Target, an ANTAR domain-containing protein from unclassified Bacteroidota: METDEQIRQRIQQSQAVLEEGGTLEAVLRLLRQAGCSKTDSMRVVRSLKEVPLGEAKRIVHFSDAWQERRADDEHFHDELAQTFEGNAS

Starting binder, a 90-residue minibinder: MKKKRKKTIKKFIKYMKAIVKLAKKYEKNGKPFKEIIDKFLDALIDLVDGDDDEDDEIYDLIVEEFIENAKTKSLDEIQKEIEKKLEELI

The two are predicted to dock like this:
Amino acid sequence: METDEQIRQRIQQSQAVLEEGGTLEAVLRLLRQAGCSKTDSMRVVRSLKEVPLGEAKRIVHFSDAWQERRADDEHFHDELAQTFEGNAS
Amino acid sequence: MKKKRKKTIKKFIKYMKAIVKLAKKYEKNGKPFKEIIDKFLDALIDLVDGDDDEDDEIYDLIVEEFIENAKTKSLDEIQKEIEKKLEELI
Repeated sequence: METDEQIRQRIQQSQAVLEEGGTLEAVLRLLRQAGCSKTDSMRVVRSLKEVPLGEAKRIVHFSDAWQERRADDEHFHDELAQTFEGNAS
Repeated sequence: MKKKRKKTIKKFIKYMKAIVKLAKKYEKNGKPFKEIIDKFLDALIDLVDGDDDEDDEIYDLIVEEFIENAKTKSLDEIQKEIEKKLEELI
């Protein structure tokens, strides 16, 4: 996980990619290649695109850069819904 | 507005307890701790309402606890620290 300062540096780097004509998909691939986690990448997108964190999550979750995590993360969410329901509170 | 903050914090604490139970299952099954943290934080995003700045602040506080503690503490220990800090805000 990256600090707020590290995230600001990632935002600046990502802005430079976009200004050079790169796509948001290219940004996401570079962030992952640099070692950013999926949720750190969402934190970058939140500021880069000025969207709520939930929208940033959708953008990253459905990206090609994070495709291989998609099924596993969706399964975790499905199991969480079952666990939360079973924990009756 | 302290009433809304208390409600929000209780919502986060309740959801975190459910997440930790599930995440520990994945950890026992061999998922790396870095990925477990990522799944935890990803699941918490479902609670963040785009219209509520306090949700963002609470989420960011939780992220800071993982930044500070993930190399030295277990998931259970980090959860307990988060709960203590959130309870202090009520």

The site was largely helical. Binder helix 1 lay against the target's hydrophobic Phe76, Leu80 and Phe84, helix 2 crossed from Met1 and Thr39 to Lys57, and helix 3 reached Leu53, Arg46 and the N-terminus. All structures and outcomes here came from computation, with no experimental check. Mutations always refer to the binder, and each variant was built on and compared with the reference, the best design so far.

## Variant 1

p.Ala23Leu/p.Ile45Val/p.Ile67Val was predicted to bind more tightly than the start and became the reference. Leu23 packed against target Phe76, which alanine had only grazed, plausibly burying more of the ring. The smaller Val45 still met target Leu53 and Lys57, while Val67 kept Met1 and Thr3 but lost Glu2.

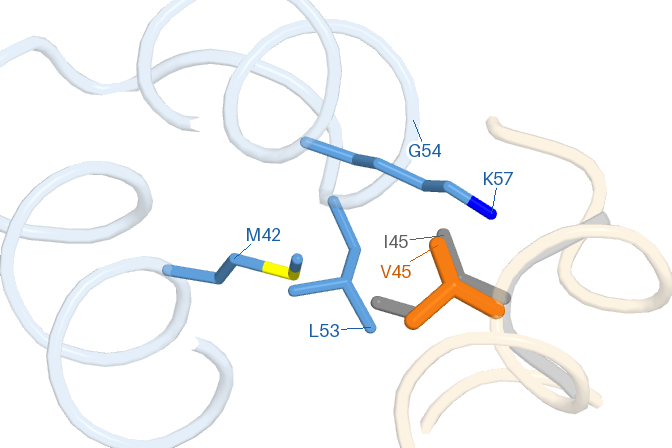
p.Ile45Val (old side chain gray, new orange) beside target Leu53 and Lys57 (blue). Only one of the repeated predictions is pictured each time, with dashes for its possible hydrogen bonds; only those that persist from model to model count as bonds in the text.

## Variant 2

The calculation disfavored p.Ala43Val/p.Val45Leu/p.Gly50Asn. Val43 gained packing on target Phe76, His77 and Leu80, and Leu45 added Gly54, but binder Asp38 lost two hydrogen bonds. Asn50 found no lasting partner, and the loop may have needed glycine's flexibility.

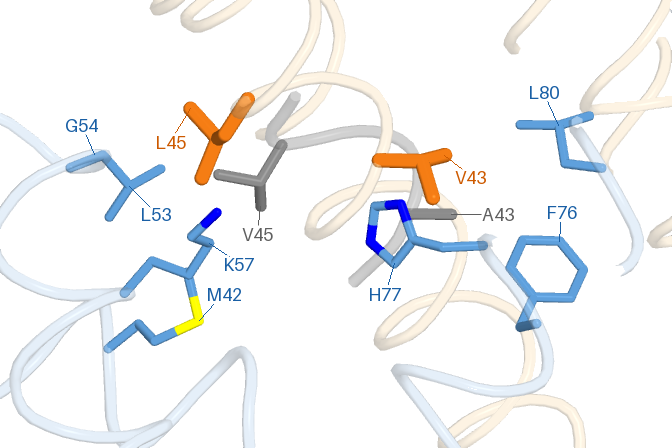
p.Val45Leu and p.Ala43Val with target Leu53, Lys57, Phe76 and Leu80.

## Variant 3

p.Asp38Leu/p.Lys39Arg/p.Asp60Gln was predicted to bind far more weakly, and the binder could not be placed reliably. Binder Asp38 had hydrogen-bonded to target Ser37, Lys38 and Thr39 and paired with Arg69, none of which a leucine side chain can do. Lys39 had formed salt bridges with target Asp72 and Asp73, and Asp60 with Arg46.

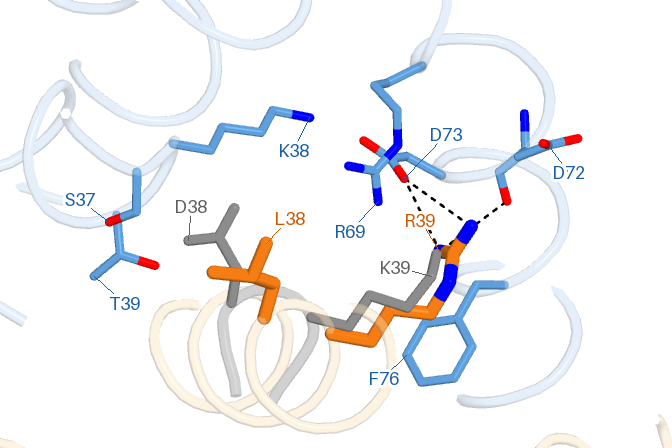
p.Lys39Arg and p.Asp38Leu with target Thr39, Arg69, Asp72 and Asp73.

## Variant 4

With p.Ala18Val/p.Ala43Asp/p.Val63Glu, predicted binding weakened. Val18 extended its packing from target Phe84 to Leu80 and Thr83, and Glu63 gained a salt bridge with Arg43. Asp43, however, put a carboxylate against target Phe76 and Leu80, where shedding its water was probably costly.

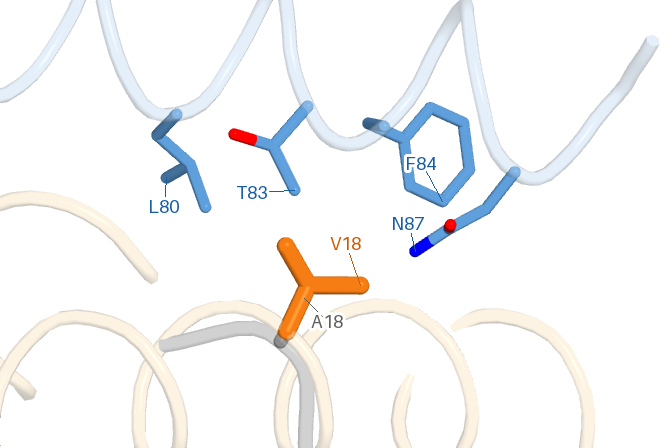
p.Ala18Val with target Leu80, Thr83 and Phe84.

## Variant 5

p.Leu22Phe/p.Tyr59Phe/p.Val67Ala was disfavored by the calculation. Phe22 added target Thr83, Phe59 added Thr39, and Ala67 still touched Met1 and Thr3. Small losses elsewhere, including binder Lys25's salt bridge to target Glu79, offered no clear explanation.

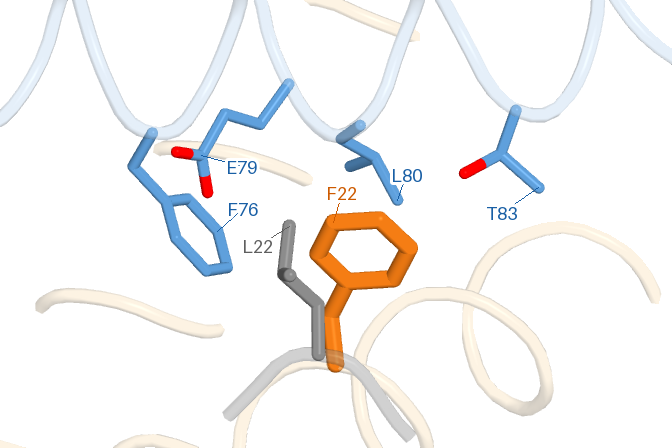
p.Leu22Phe with target Phe76, Glu79, Leu80 and Thr83.

## Variant 6

p.Ile19Met/p.Leu22Met/p.Asp46Ser left predicted binding about level, and the reference stayed. Met22 kept leucine's partners, while Met19 held target Leu80 but lost Phe76. Ser46 gave up aspartate's bonds to target Lys57 and His77, suggesting that they were dispensable.

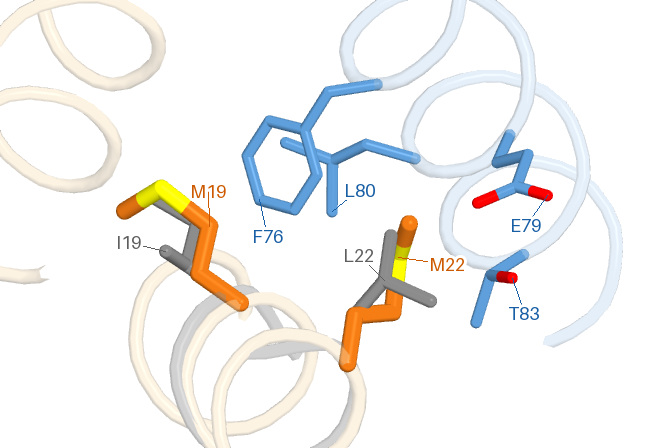
p.Leu22Met and p.Ile19Met with target Phe76, Glu79 and Leu80.

## Variant 7

Weaker binding was predicted for p.Ala18Val/p.Leu23Gly/p.Asp46Ser. Val18 again reached target Leu80 and Thr83, and Ser46 again lacked a partner. Gly23 was a likely liability, since it removed leucine's packing on target Phe76 and glycine tends to destabilize helices.

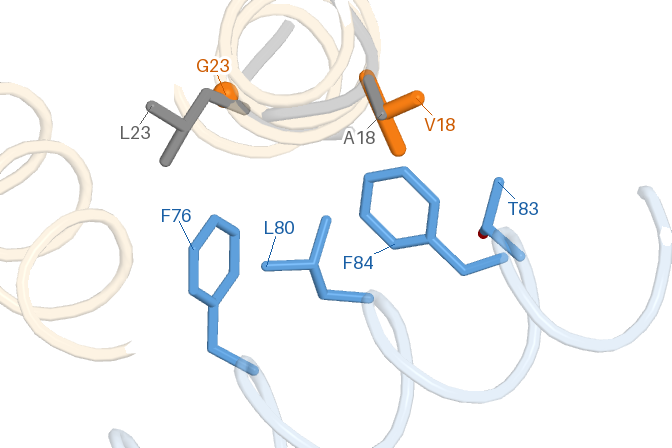
p.Ala18Val and p.Leu23Gly with target Phe76, Leu80 and Phe84.

## Variant 8

The calculation strongly disfavored p.Tyr26Phe/p.Asp60Pro/p.Val63Asn. Phe26 stayed on target Phe76 but lacked the hydroxyl that had bonded to Glu79. Pro60 lost the salt bridge to target Arg46 and may have distorted helix 3, while Asn63 only brushed Arg43, where valine had packed.

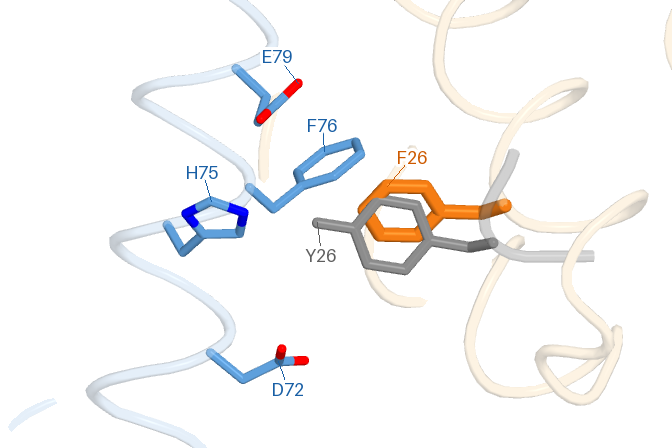
p.Tyr26Phe with target Phe76 and Glu79.

## Variant 9

p.Tyr15Asp/p.Lys34Arg/p.Leu41Tyr was predicted to bind much more weakly. Asp15 lost target Leu80 and set a charge beside Phe84, a poor substitute for an aromatic ring. Tyr41 retained target Met1 and Thr39, but its bulk may have cost binder Ile37 its contact with Met1. Arg34 engaged nothing consistently.

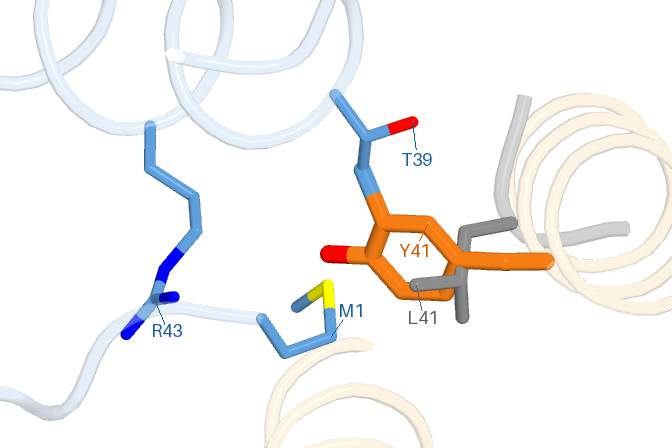
p.Leu41Tyr with target Met1 and Thr39.

## Variant 10

For p.Ile19Met/p.Lys39Arg/p.Val48Ile, predicted binding fell sharply. Met19 and Ile48 kept their predecessors' partners. Arg39 still paired with target Asp73 but traded the Asp72 salt bridge for a backbone hydrogen bond and approached Arg69, so charge repulsion may have contributed.

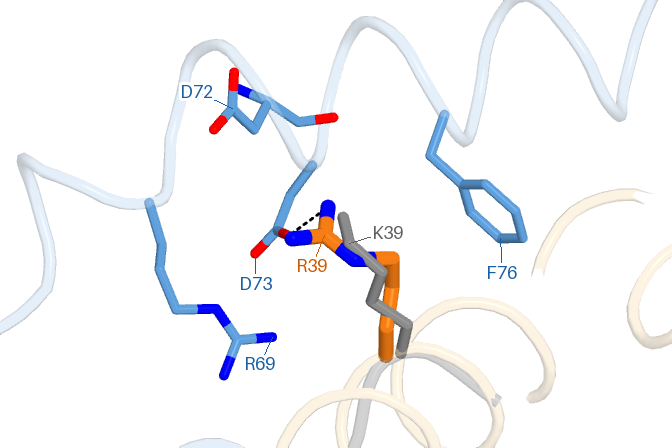
p.Lys39Arg with target Arg69, Asp72 and Asp73.

## Variant 11

p.Tyr26Met/p.Asp38Glu/p.Asp56Asn was heavily disfavored by the calculation. Glu38 merely rested on target Ser37, without aspartate's hydrogen bonds or Arg69 salt bridge, suggesting that length mattered as well as charge. Met26 lost the hydrogen bond to target Glu79, and Asn56 the salt bridge to Arg46.

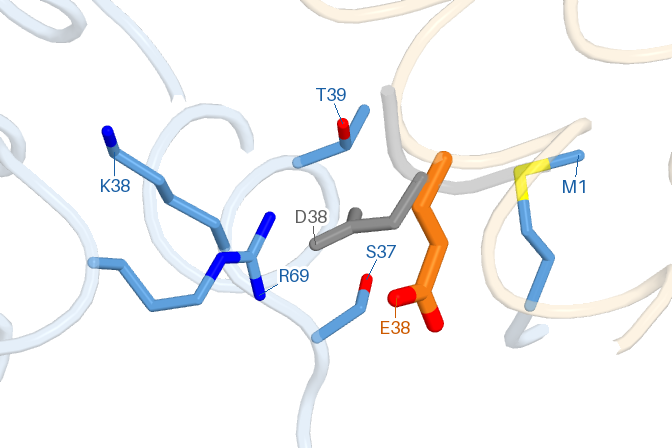
p.Asp38Glu with target Ser37, Lys38, Thr39 and Arg69.

## Variant 12

Far weaker binding was predicted for p.Leu41Glu/p.Asp42Glu/p.Val45Ile, and the binder shifted on the target. Glu41 gained hydrogen bonds but brought a charge near target Asp40, in a spot leucine had filled. Glu42 switched its salt bridge from target Lys57 to Arg69, and Ile45 left Leu53 for Met42.

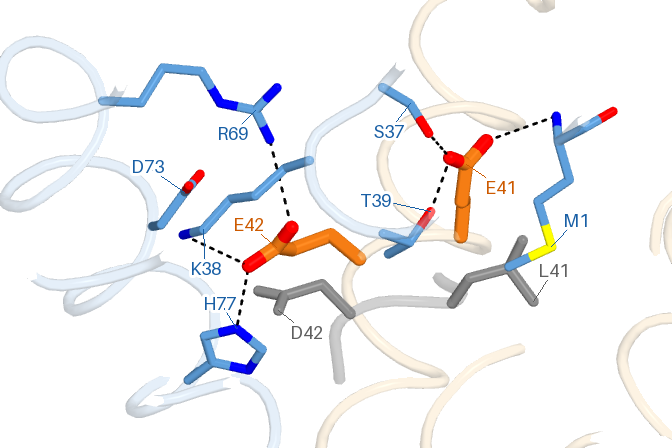
p.Asp42Glu and p.Leu41Glu with target Met1, Thr39, Arg69 and His77.

## Variant 13

p.Leu22Lys/p.Asp46Tyr/p.Asp56Ile was favored by the calculation and became the reference. Lysine's long hydrocarbon stem suited position 22, preserving leucine's packing on target Phe76, Glu79 and Leu80, while its amine paired with Glu79. Binder Lys25 and Tyr26 lost their bonds to that glutamate. Tyr46 and Ile56 exchanged salt bridges for packing on target His77 and Leu53, respectively. Any of the three could have driven the gain.

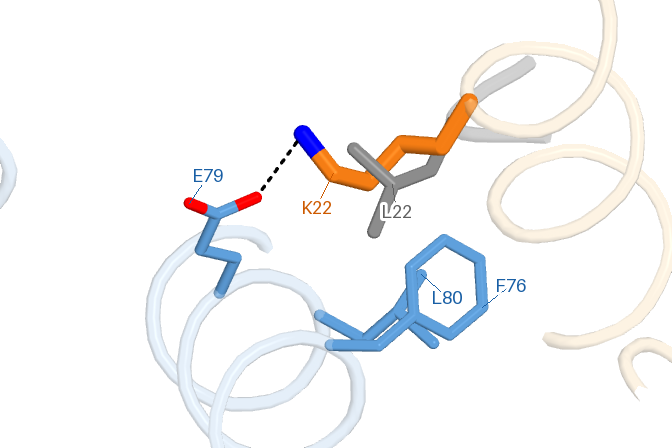
p.Leu22Lys with target Phe76, Glu79 and Leu80.

## Variant 14

p.Ile19Val/p.Val63Ile/p.Val67Ala was predicted to bind far more weakly. Val19 added target Phe76 and Ile63 added Met1, but Ala67 lost Thr3 and scarcely reached Met1. Binder Ile56 also left target Leu53, so helix 3 may have sat less snugly.

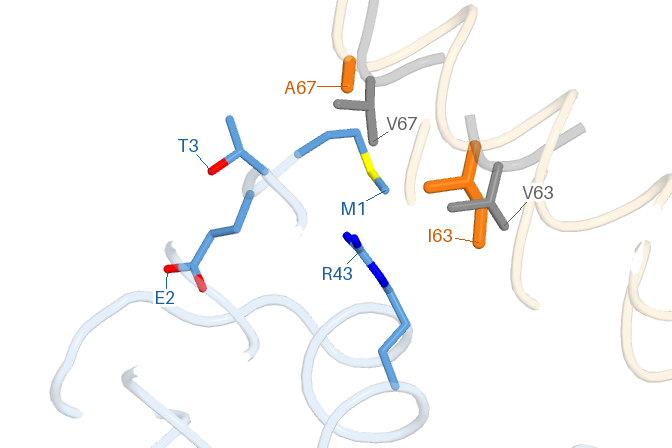
p.Val67Ala and p.Val63Ile with target Met1, Thr3 and Arg43.

## Variant 15

The calculation strongly disfavored p.Ile19Leu/p.Lys34Ser/p.Leu41Lys and found no dependable binding arrangement. Binder Ile19 had packed on target Leu80, and Lys34 had bonded to the Gly35 backbone. Lys41 introduced a charge where leucine had covered target Met1 and Thr39, a plausible source of trouble.

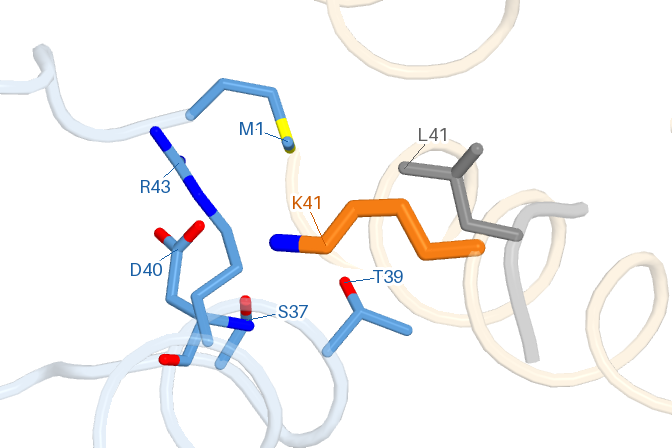
p.Leu41Lys, laid onto the reference's pose, with target Met1 and Thr39.

## Variant 16

p.Tyr15Asn/p.Leu41Arg/p.Asp49Ser brought a large drop in predicted binding. Arg41 kept target Met1 and Thr39 and bonded to Ser37, but binder Ile37 again lost Met1. Asn15 still touched target Phe84, presumably covering it less well than tyrosine, and position 49 remained peripheral.

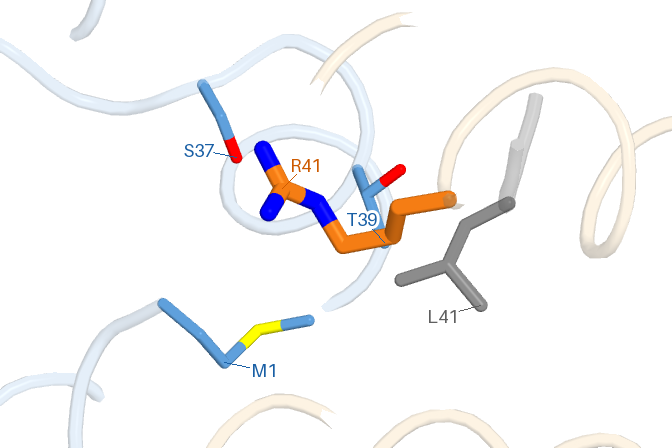
p.Leu41Arg with target Met1, Ser37 and Thr39.

## Variant 17

p.Ala18Arg/p.Ala43Val/p.Leu47Arg was predicted to bind more weakly. Arg18 gained a hydrogen bond to the target's Thr83 backbone, and Val43 added His77 and Leu80. Arg47 lost leucine's contact with target Leu80, and two new charges beside Phe84 probably suited that hydrophobic surface poorly.

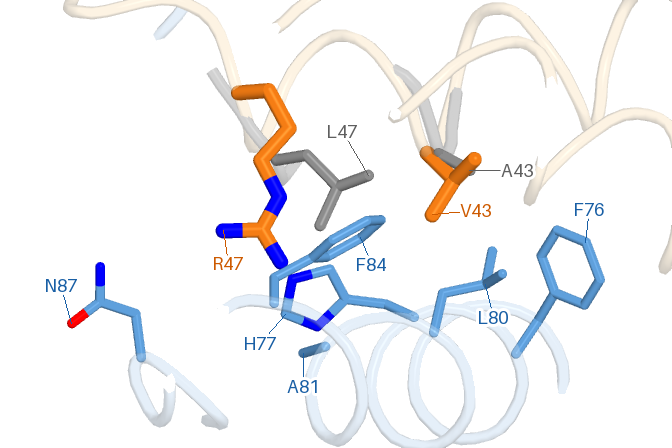
p.Ala43Val and p.Leu47Arg with target Phe76, Leu80 and Phe84.

## The final design and what the predictions favored

Variant 13 was the overall best, carrying p.Leu22Lys/p.Ala23Leu/p.Ile45Val/p.Asp46Tyr/p.Asp56Ile/p.Ile67Val. It was predicted to bind far more tightly than the start, with a confidently modelled interface.

Final binder: MKKKRKKTIKKFIKYMKAIVKKLKKYEKNGKPFKEIIDKFLDALVYLVDGDDDEDIEIYDLIVEEFVENAKTKSLDEIQKEIEKKLEELI

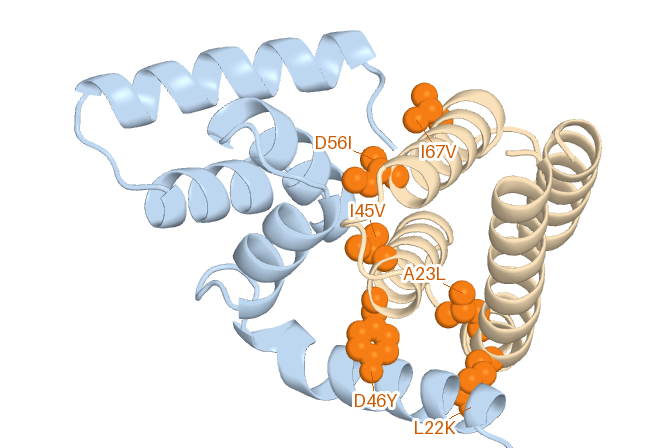
The final complex, with the target pale blue, the binder pale orange and side chains that differ from the start as orange spheres.

Because mutations came in threes, preferences at single positions remained inferences. The predictions favored hydrophobic cover for target Phe76, Leu80 and Phe84, supplied by binder Tyr15, Ile19, Leu23, Tyr26 and Leu47, with small alanines at 18 and 43. At the edge of that patch, binder Lys22 combined packing with a salt bridge to target Glu79. Nonpolar packing also suited target Leu53 (binder Val45, Ile56 and Tyr59), His77 (Tyr46), Met1 (Ile37, Leu41 and Val67) and Arg43 (Val63).

The favored polar anchors were a short acid, binder Asp38, against target Ser37, Lys38, Thr39 and Arg69, then binder Lys39 against target Asp73 and binder Asp60 against target Arg46. Every variant altering one of these was strongly disfavored, even when the charge was preserved.

The predictions also argued against charged or aromatic replacements for binder Leu41, small polar residues at 15, alanine at 67, and glycine or proline within the helices. Extra contacts alone did not ensure tighter predicted binding, especially when they brought a charge onto the target's hydrophobic surface.